# Minibinder variants against a Lactobacillaceae mobilisation domain protein

The target is a bacterial mobilisation domain-containing protein from Lactobacillaceae.

Target sequence: MSTKLKRITVSLREDDVEILEKIAKRNGKPLSRNLVNYFRLGVKRSKKTNTDYLKFQSELQNLNNEIRKLGTNINQISASLNYAKKHGGMNKVIDDLSTNYQDGHGFFLEMMKIDDLIAKIAKASGN

Starting binder sequence: MTLEEFDKFMDRLAKRLEEFGLSGYFTRMSVAIGYLDFALNNGNKKLVDKSLEEIKKIIEEQEKQ

Backbone model:
């Protein structure tokens, strides 16, 4: 594959040059080739870091959304239970909670989503 | 999921919610409703009753303030 080359001049710190020279002696490749290889590795790492940051931001937003959903469910369930405490009908509230779970809206399923998101965020943060 | 596994999950999640900075009411109510939901799905009548009593207690404590 053909690539166009351009020449540039750079100034490096003396101790950086010493490191590159030691590497060149070890692997038998010229200093300039080693410099280009390390530059390319640095660019790849920078691009991966930006992609990981975007994923991290997305997962944080997903977590905030799921926490808001949980809060809404808490308010609705608490209101229903408090009403039943005052006026009766607790068995119906319990039956409605069980029915909502069968429709994929169960409170436990929401908690599992939050736990999974927190685990993903912790892994993405590197620790 | 067994009750023992669920207890571990709920303990972990409660600690995480507290570290996230959510209110004590939010965390306690989340745990209580979570146990109620788990109990309903596993047919555990004793746990249903226990969970409802905890929810009642939380609501009463909130109303005293």
């Amino acid at each position: 594959m053909s690539t166009k080359l351009k020449r540039i001049t750079v100034s490096l710190r003396e101790d950086d040059v010493e490191i590159l020279e030691k590497i060149a002696k070890r692997n038998g490749k010229p200093l300039s080739r080693n410099l280009v290889n390390y530059f390319r590795l640095g660019v790849k790492r920078s691009k991966k870091t930006n992609t990981d940051y975007l994923k991290f931001q997305s997962e944080l937003q997903n977590l905030n959304n799921e926490i808001r959903k949980l809060g809404t469910n808490i308010n609705q369930i608490s209101a229903s239970l408090n009403y039943a405490k005052k006026h009766g009908g607790m068995n119906k509230v319990i039956d409605d909670l069980s029915t909502n779970y069968q429709d994929g809206h169960g409170f436990f399923l929401e908690m599992m989503k939050i736990d999974d998101l927190i685990a993903k965020i912790a892994k993405a943060s590197g620790n | 999921m067994t009750l023992e596994e669920f207890d571990k999950f709920m303990d972990r999640l409660a600690k995480r919610l507290e570290e996230f900075g959510l209110s004590g009411y939010f965390t306690r109510m989340s745990v209580a409703i979570g146990y109620l939901d788990f109990a309903l799905n596993n047919g555990n009548k004793k746990l249903v009753d226990k969970s409802l009593e905890e929810i009642k207690k939380i609501i009463e404590e909130q109303e005293k303030q």

All structures and binding outcomes here come from computation rather than measurement.

## 1. Tyrosine in place of Glu63

Between the starting design and this variant in the binder's third helix, the better predicted binder is the start, which remains the current lead. Neither can be placed reliably on the target, so contacts cannot explain the difference.

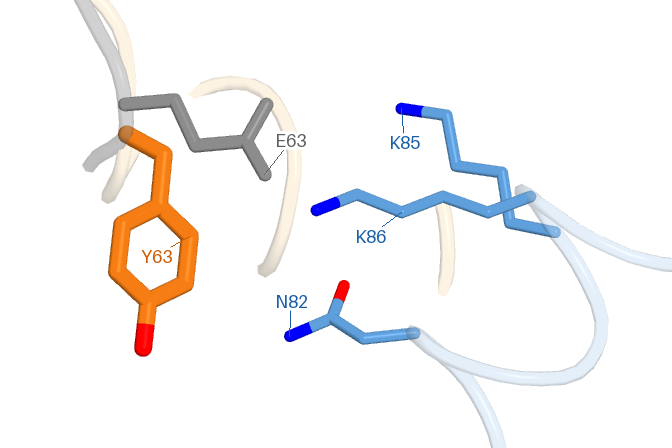
Tyrosine (orange) in place of Glu63 (gray), with target Asn82, Lys85 and Lys86 (blue). Only one of the repeated predictions is pictured each time, with dashes for its possible hydrogen bonds; the text goes by what most predictions agree on, which may be fewer bonds.

## 2. Lysine in place of Leu13

Applied to the binder's first helix, this swap is predicted to be detrimental to binding. It puts a charge where a hydrophobic side chain was, but both complexes are too uncertain to show a cause.

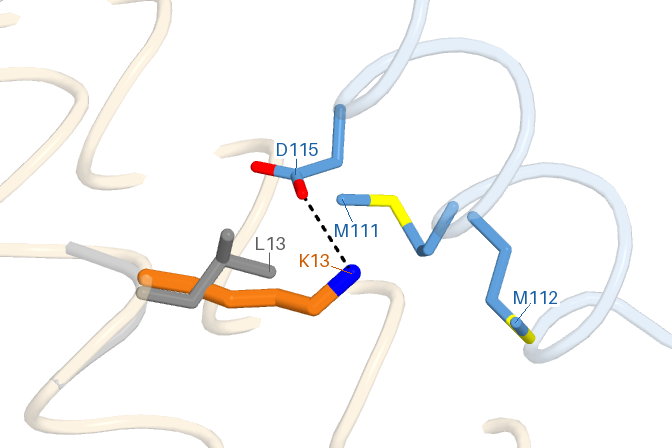
Lysine in place of Leu13, the old binder overlaid on the new pose, with target Met111, Met112 and Asp115.

## 3. Leucine in place of Asn41

Predicted binding after this swap in the binder's second helix is about the same. The leucine rests against target Tyr101, while the current lead has no dependable placement for comparison. Asparagine stays.

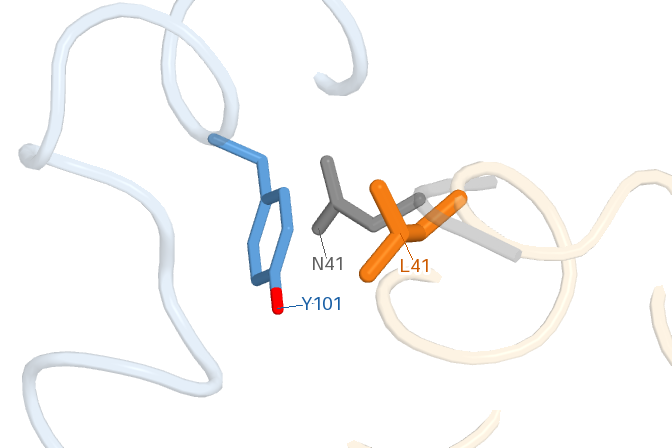
Leucine in place of Asn41, with target Tyr101.

## 4. Lysine in place of Arg16

Per the model, this swap probably leaves recognition of the target unchanged, and it is not kept. The binder's first helix retains a positive charge here, and neither design settles into a clear binding mode.

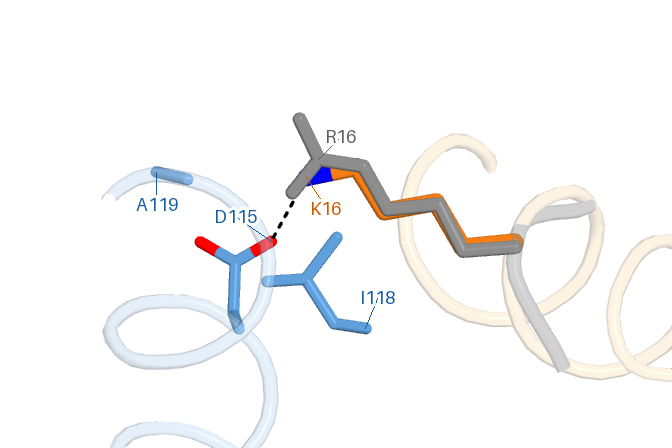
Lysine in place of Arg16, with target Asp115, Ile118 and Ala119.

## 5. Phenylalanine in place of Lys56

With this swap in the binder's third helix, the target is predicted to be engaged far better than by the current lead. The binder now has a defined position, with the new ring against target Leu81, Lys85 and Met90. An aromatic ring probably covers leucine, methionine and a lysine's hydrocarbon stem better than a charged side chain, which target Lys85 might also repel. This variant becomes the current lead.

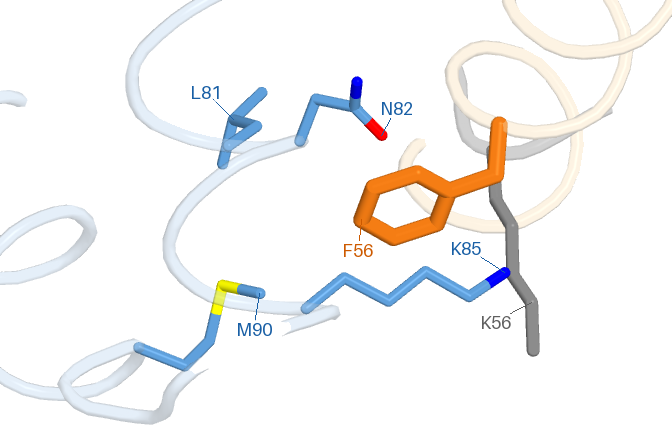
Phenylalanine in place of Lys56, with target Leu81, Asn82, Lys85 and Met90.

## 6. Valine in place of Ile33

This variant is expected to bind worse and is set aside. From the binder's second helix, isoleucine reaches target Ile74, Ile77 and Phe107. Valine, one carbon smaller, loses Ile74 and probably leaves this hydrophobic patch underfilled.

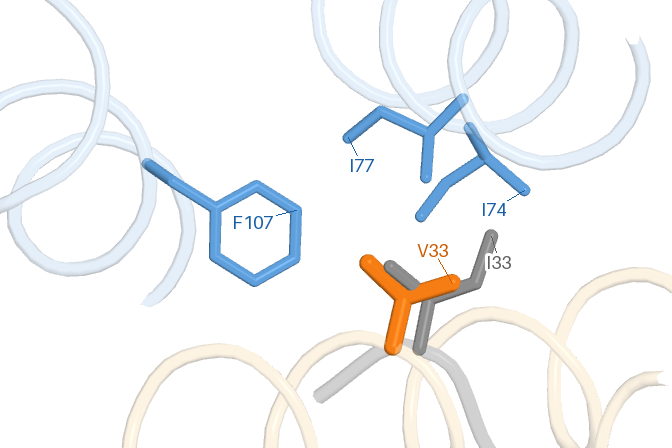
Valine in place of Ile33, with target Ile74, Ile77 and Phe107.

## 7. Isoleucine in place of Leu40

Of the current lead and this variant, the better predicted binder is the variant. On the binder's second helix, isoleucine keeps leucine's contacts with target Ile94 and Leu97 and adds Ser98. Binder Leu36 gains target Leu81, while binder Glu63 loses its salt bridge to target Lys86. The side chain is the same size, so its different branching may simply fit better. The swap carries forward.

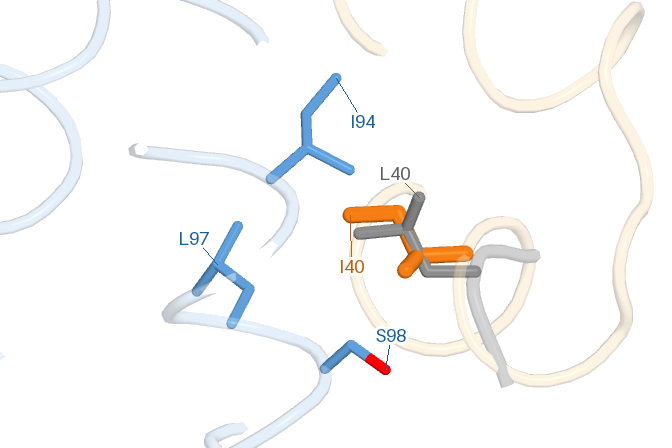
Isoleucine in place of Leu40, with target Ile94, Leu97 and Ser98.

## 8. Isoleucine in place of Phe6

In the binder's first helix, this swap is predicted to benefit binding. Both side chains touch target Phe108, but binder Met10 and Phe38 now meet that ring too, although binder Phe26 loses target Ile67. The smaller residue may let its neighbours close around Phe108. This variant takes over as the current lead.

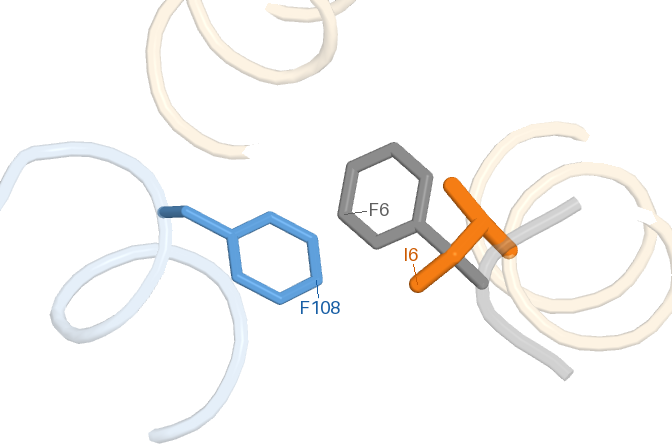
Isoleucine in place of Phe6, with target Phe108.

## 9. Phenylalanine in place of Arg16

Modelled binding after this swap is essentially unchanged. The ring keeps arginine's contact with target Ile118 and adds Leu63, while binder Leu13 loses target Asp115. Gain and loss may cancel, and arginine stays.

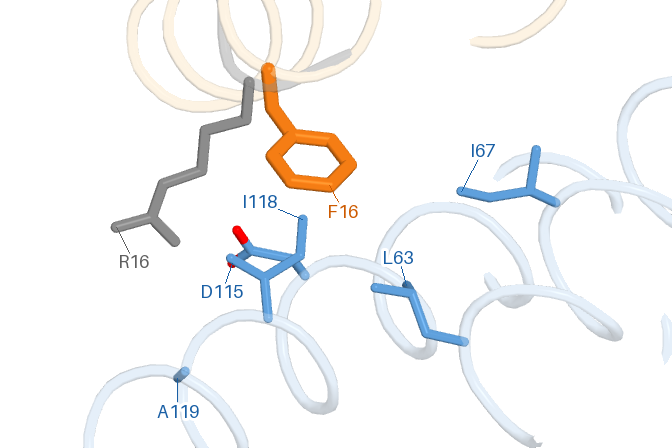
Phenylalanine in place of Arg16, with target Leu63, Ile67, Asp115, Ile118 and Ala119.

## 10. Phenylalanine in place of Leu13

The model suggests that this swap leaves recognition intact. Leucine lies against target Met111 and Asp115, whereas phenylalanine meets Leu70, Met111 and Ile114. The site seems to accept a larger hydrophobic group without rewarding it, so the current lead stands.

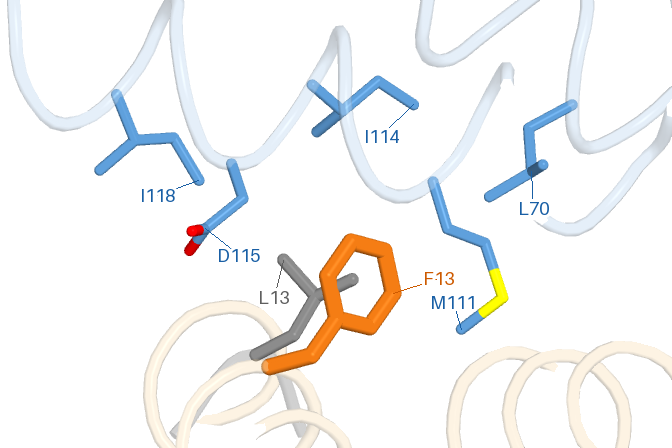
Phenylalanine in place of Leu13, with target Leu70, Met111, Ile114, Asp115 and Ile118.

## 11. Isoleucine in place of Leu36

With this swap in the binder's second helix, predicted engagement is far worse than for the current lead. Leucine spans target Leu81 and Leu97, but isoleucine only grazes Leu97, and binder Phe38 loses target Phe108. Branching next to the backbone probably puts the bulk where it cannot bridge the target leucines.

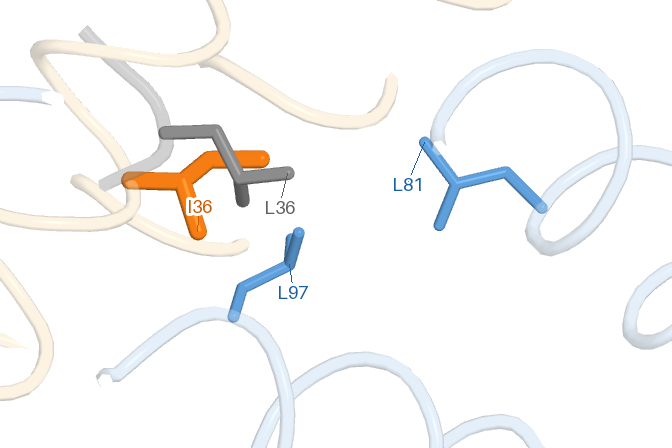
Isoleucine in place of Leu36, with target Leu81 and Leu97.

## 12. Glycine in place of Met10

This variant is expected to bind far worse. Methionine extends from the binder's first helix to target Phe108 and Met111, while glycine makes no lasting contact. Removing the side chain probably opens a hydrophobic gap, and glycine may also loosen the helix.

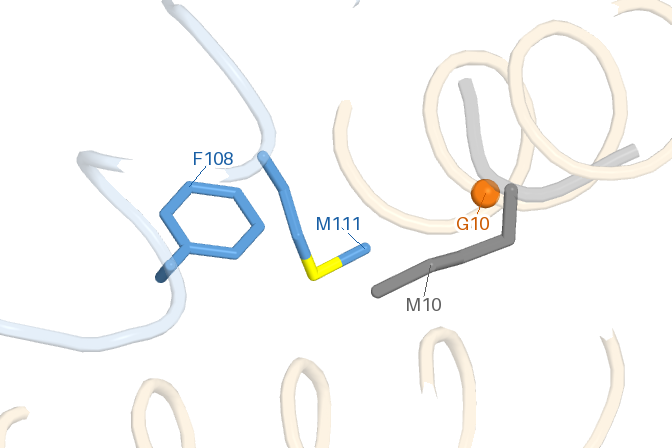
Glycine in place of Met10, with target Phe108 and Met111.

## 13. Valine in place of Ile33

Between the current lead, now carrying Ile6 and Ile40, and its valine variant, the prediction favors the current lead. Valine again holds target Ile77 and Phe107 but falls short of Ile74. The same loss in both backgrounds suggests that isoleucine's extra reach matters.

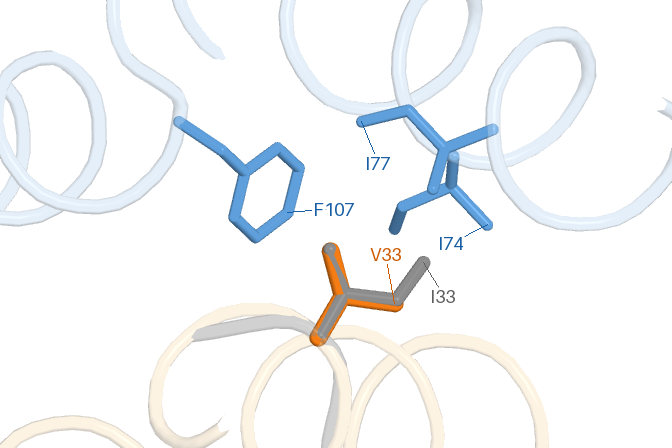
Valine in place of Ile33, with target Ile74, Ile77 and Phe107.

## 14. Phenylalanine in place of Ile40

Applied to this binder, the swap is predicted to be highly detrimental. The ring keeps target Ile94 but trades Leu97 and Ser98 for Asp95. Binder Ile33 and Asp37 gain target Leu97, and binder Leu36 gains target Ile94. However, binder Asp37 no longer nestles against target Phe107 and Phe108, and binder Phe38 also loses Phe108. The added bulk seems to shift the second helix away from that aromatic pair.

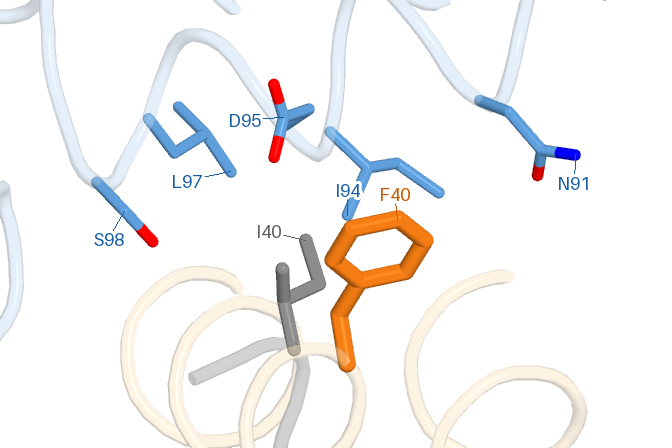
Phenylalanine in place of Ile40, with target Asn91, Ile94, Asp95, Leu97 and Ser98.

## 15. Tyrosine in place of Ile40

Computed binding after this swap is far weaker. Tyrosine touches target Ile94 and hydrogen-bonds to Asp95, but it too gives up Leu97 and Ser98. Binder Ile33, Leu36 and Asp37 make the same gains as with phenylalanine, while binder Leu22, Phe26 and Ile33 lose target Ile67, Leu70 and Ile74, respectively. A hydrogen bond apparently cannot offset the disruption from an oversized ring, and isoleucine stays.

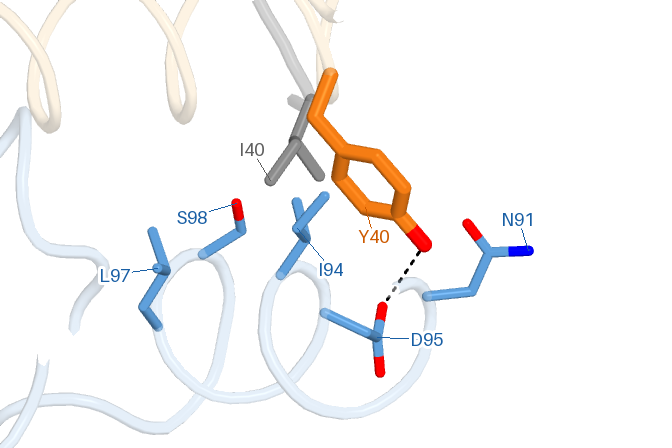
Tyrosine in place of Ile40, with target Asn91, Ile94, Asp95, Leu97 and Ser98.

## 16. Methionine in place of Ile59

Per the model, this swap in the binder's third helix probably leaves recognition as it is. Methionine keeps target Asn82 and adds Ser78, while binder Leu36 loses target Leu81. Reaching a small polar residue may only balance that loss. The swap is not kept.

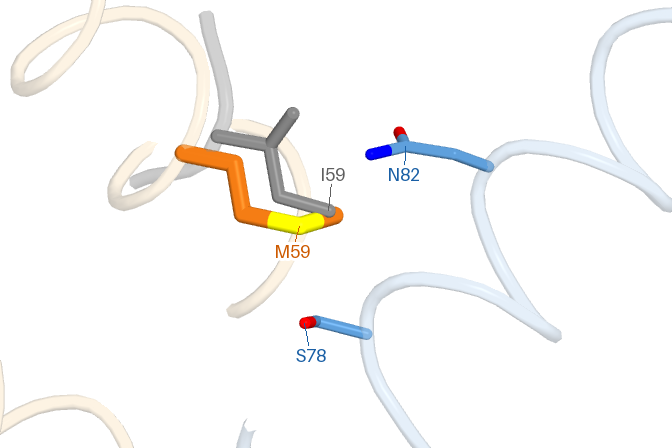
Methionine in place of Ile59, with target Ser78 and Asn82.

## 17. Leucine in place of Phe26

This variant is expected to bind about equally well, and the current lead stands. On the binder's second helix, phenylalanine covers target Leu70, Gly71 and Ile74, while leucine keeps only Ile74. Binder Leu22 also loses target Ile67. Neighbours may compensate, as binder Leu17 picks up target Leu70 and binder Ser30 meets target Ile74 and Phe107.

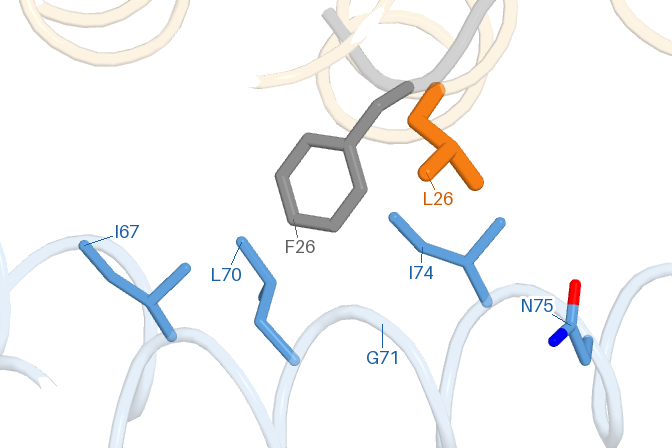
Leucine in place of Phe26, with target Ile67, Leu70, Gly71, Ile74 and Asn75.

## 18. Asparagine in place of Asp37

With this swap in the binder's second helix, modelled engagement is worse than for the current lead. Both side chains hydrogen-bond to the backbone of target Phe107 and Phe108. Asparagine also bonds to the backbone of target Leu97 and shifts its packing from Phe107 to Tyr101. Binder Phe26 gains target Ile67, while binder Phe38 loses target Phe108. A negative carboxylate probably suits the backbone amides at the start of this target helix better than a neutral side chain does.

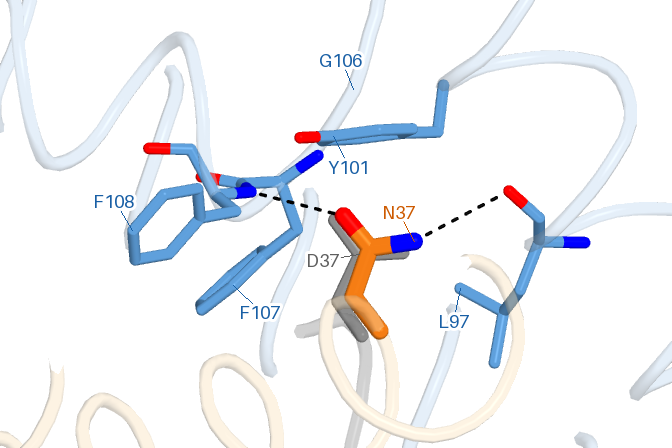
Asparagine in place of Asp37, with target Leu97, Tyr101, Gly106, Phe107 and Phe108.

## The final design and what the target wants

The best design overall carries phenylalanine in place of Lys56, isoleucine in place of Leu40 and isoleucine in place of Phe6. It is predicted to bind far better than the start, with a confidently modelled interface.

Final binder sequence: MTLEEIDKFMDRLAKRLEEFGLSGYFTRMSVAIGYLDFAINNGNKKLVDKSLEEIFKIIEEQEKQ

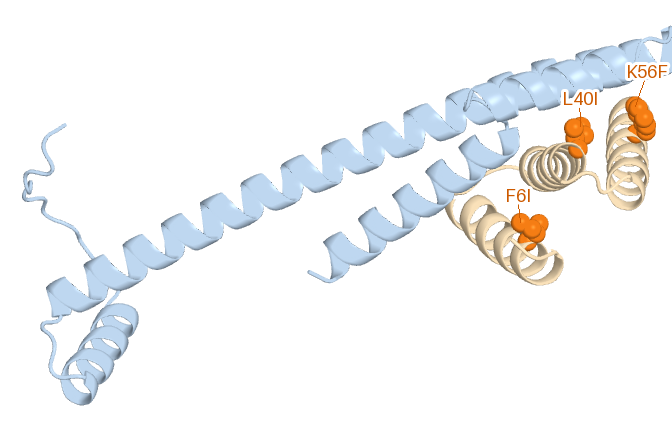
The final complex, with the target pale blue, the binder pale orange and side chains that differ from the start as orange spheres.

The predictions favor a largely hydrophobic face spread across the binder's three helices. They prefer phenylalanine to lysine at binder position 56, against target Leu81 and Lys85. Around target Phe108, they favor a compact isoleucine at binder position 6 and the long methionine at 10.

Shape matters along the binder's second helix. The predictions favor isoleucine at 33 to reach target Ile74, leucine at 36 to span target Leu81 and Leu97, and isoleucine at 40 against target Ile94, Leu97 and Ser98. Aspartate at binder position 37 supplies a polar anchor to the backbone of target Phe107 and Phe108.

Binder positions 16, 26 and 59 tolerate the swaps tried, as does 41 in the starting design. Position 13 accepts leucine or phenylalanine, whereas lysine there worsens the starting design. The predictions also disfavor valine at 33 and asparagine at 37, and weigh most heavily against glycine at 10, isoleucine at 36, and phenylalanine or tyrosine at 40.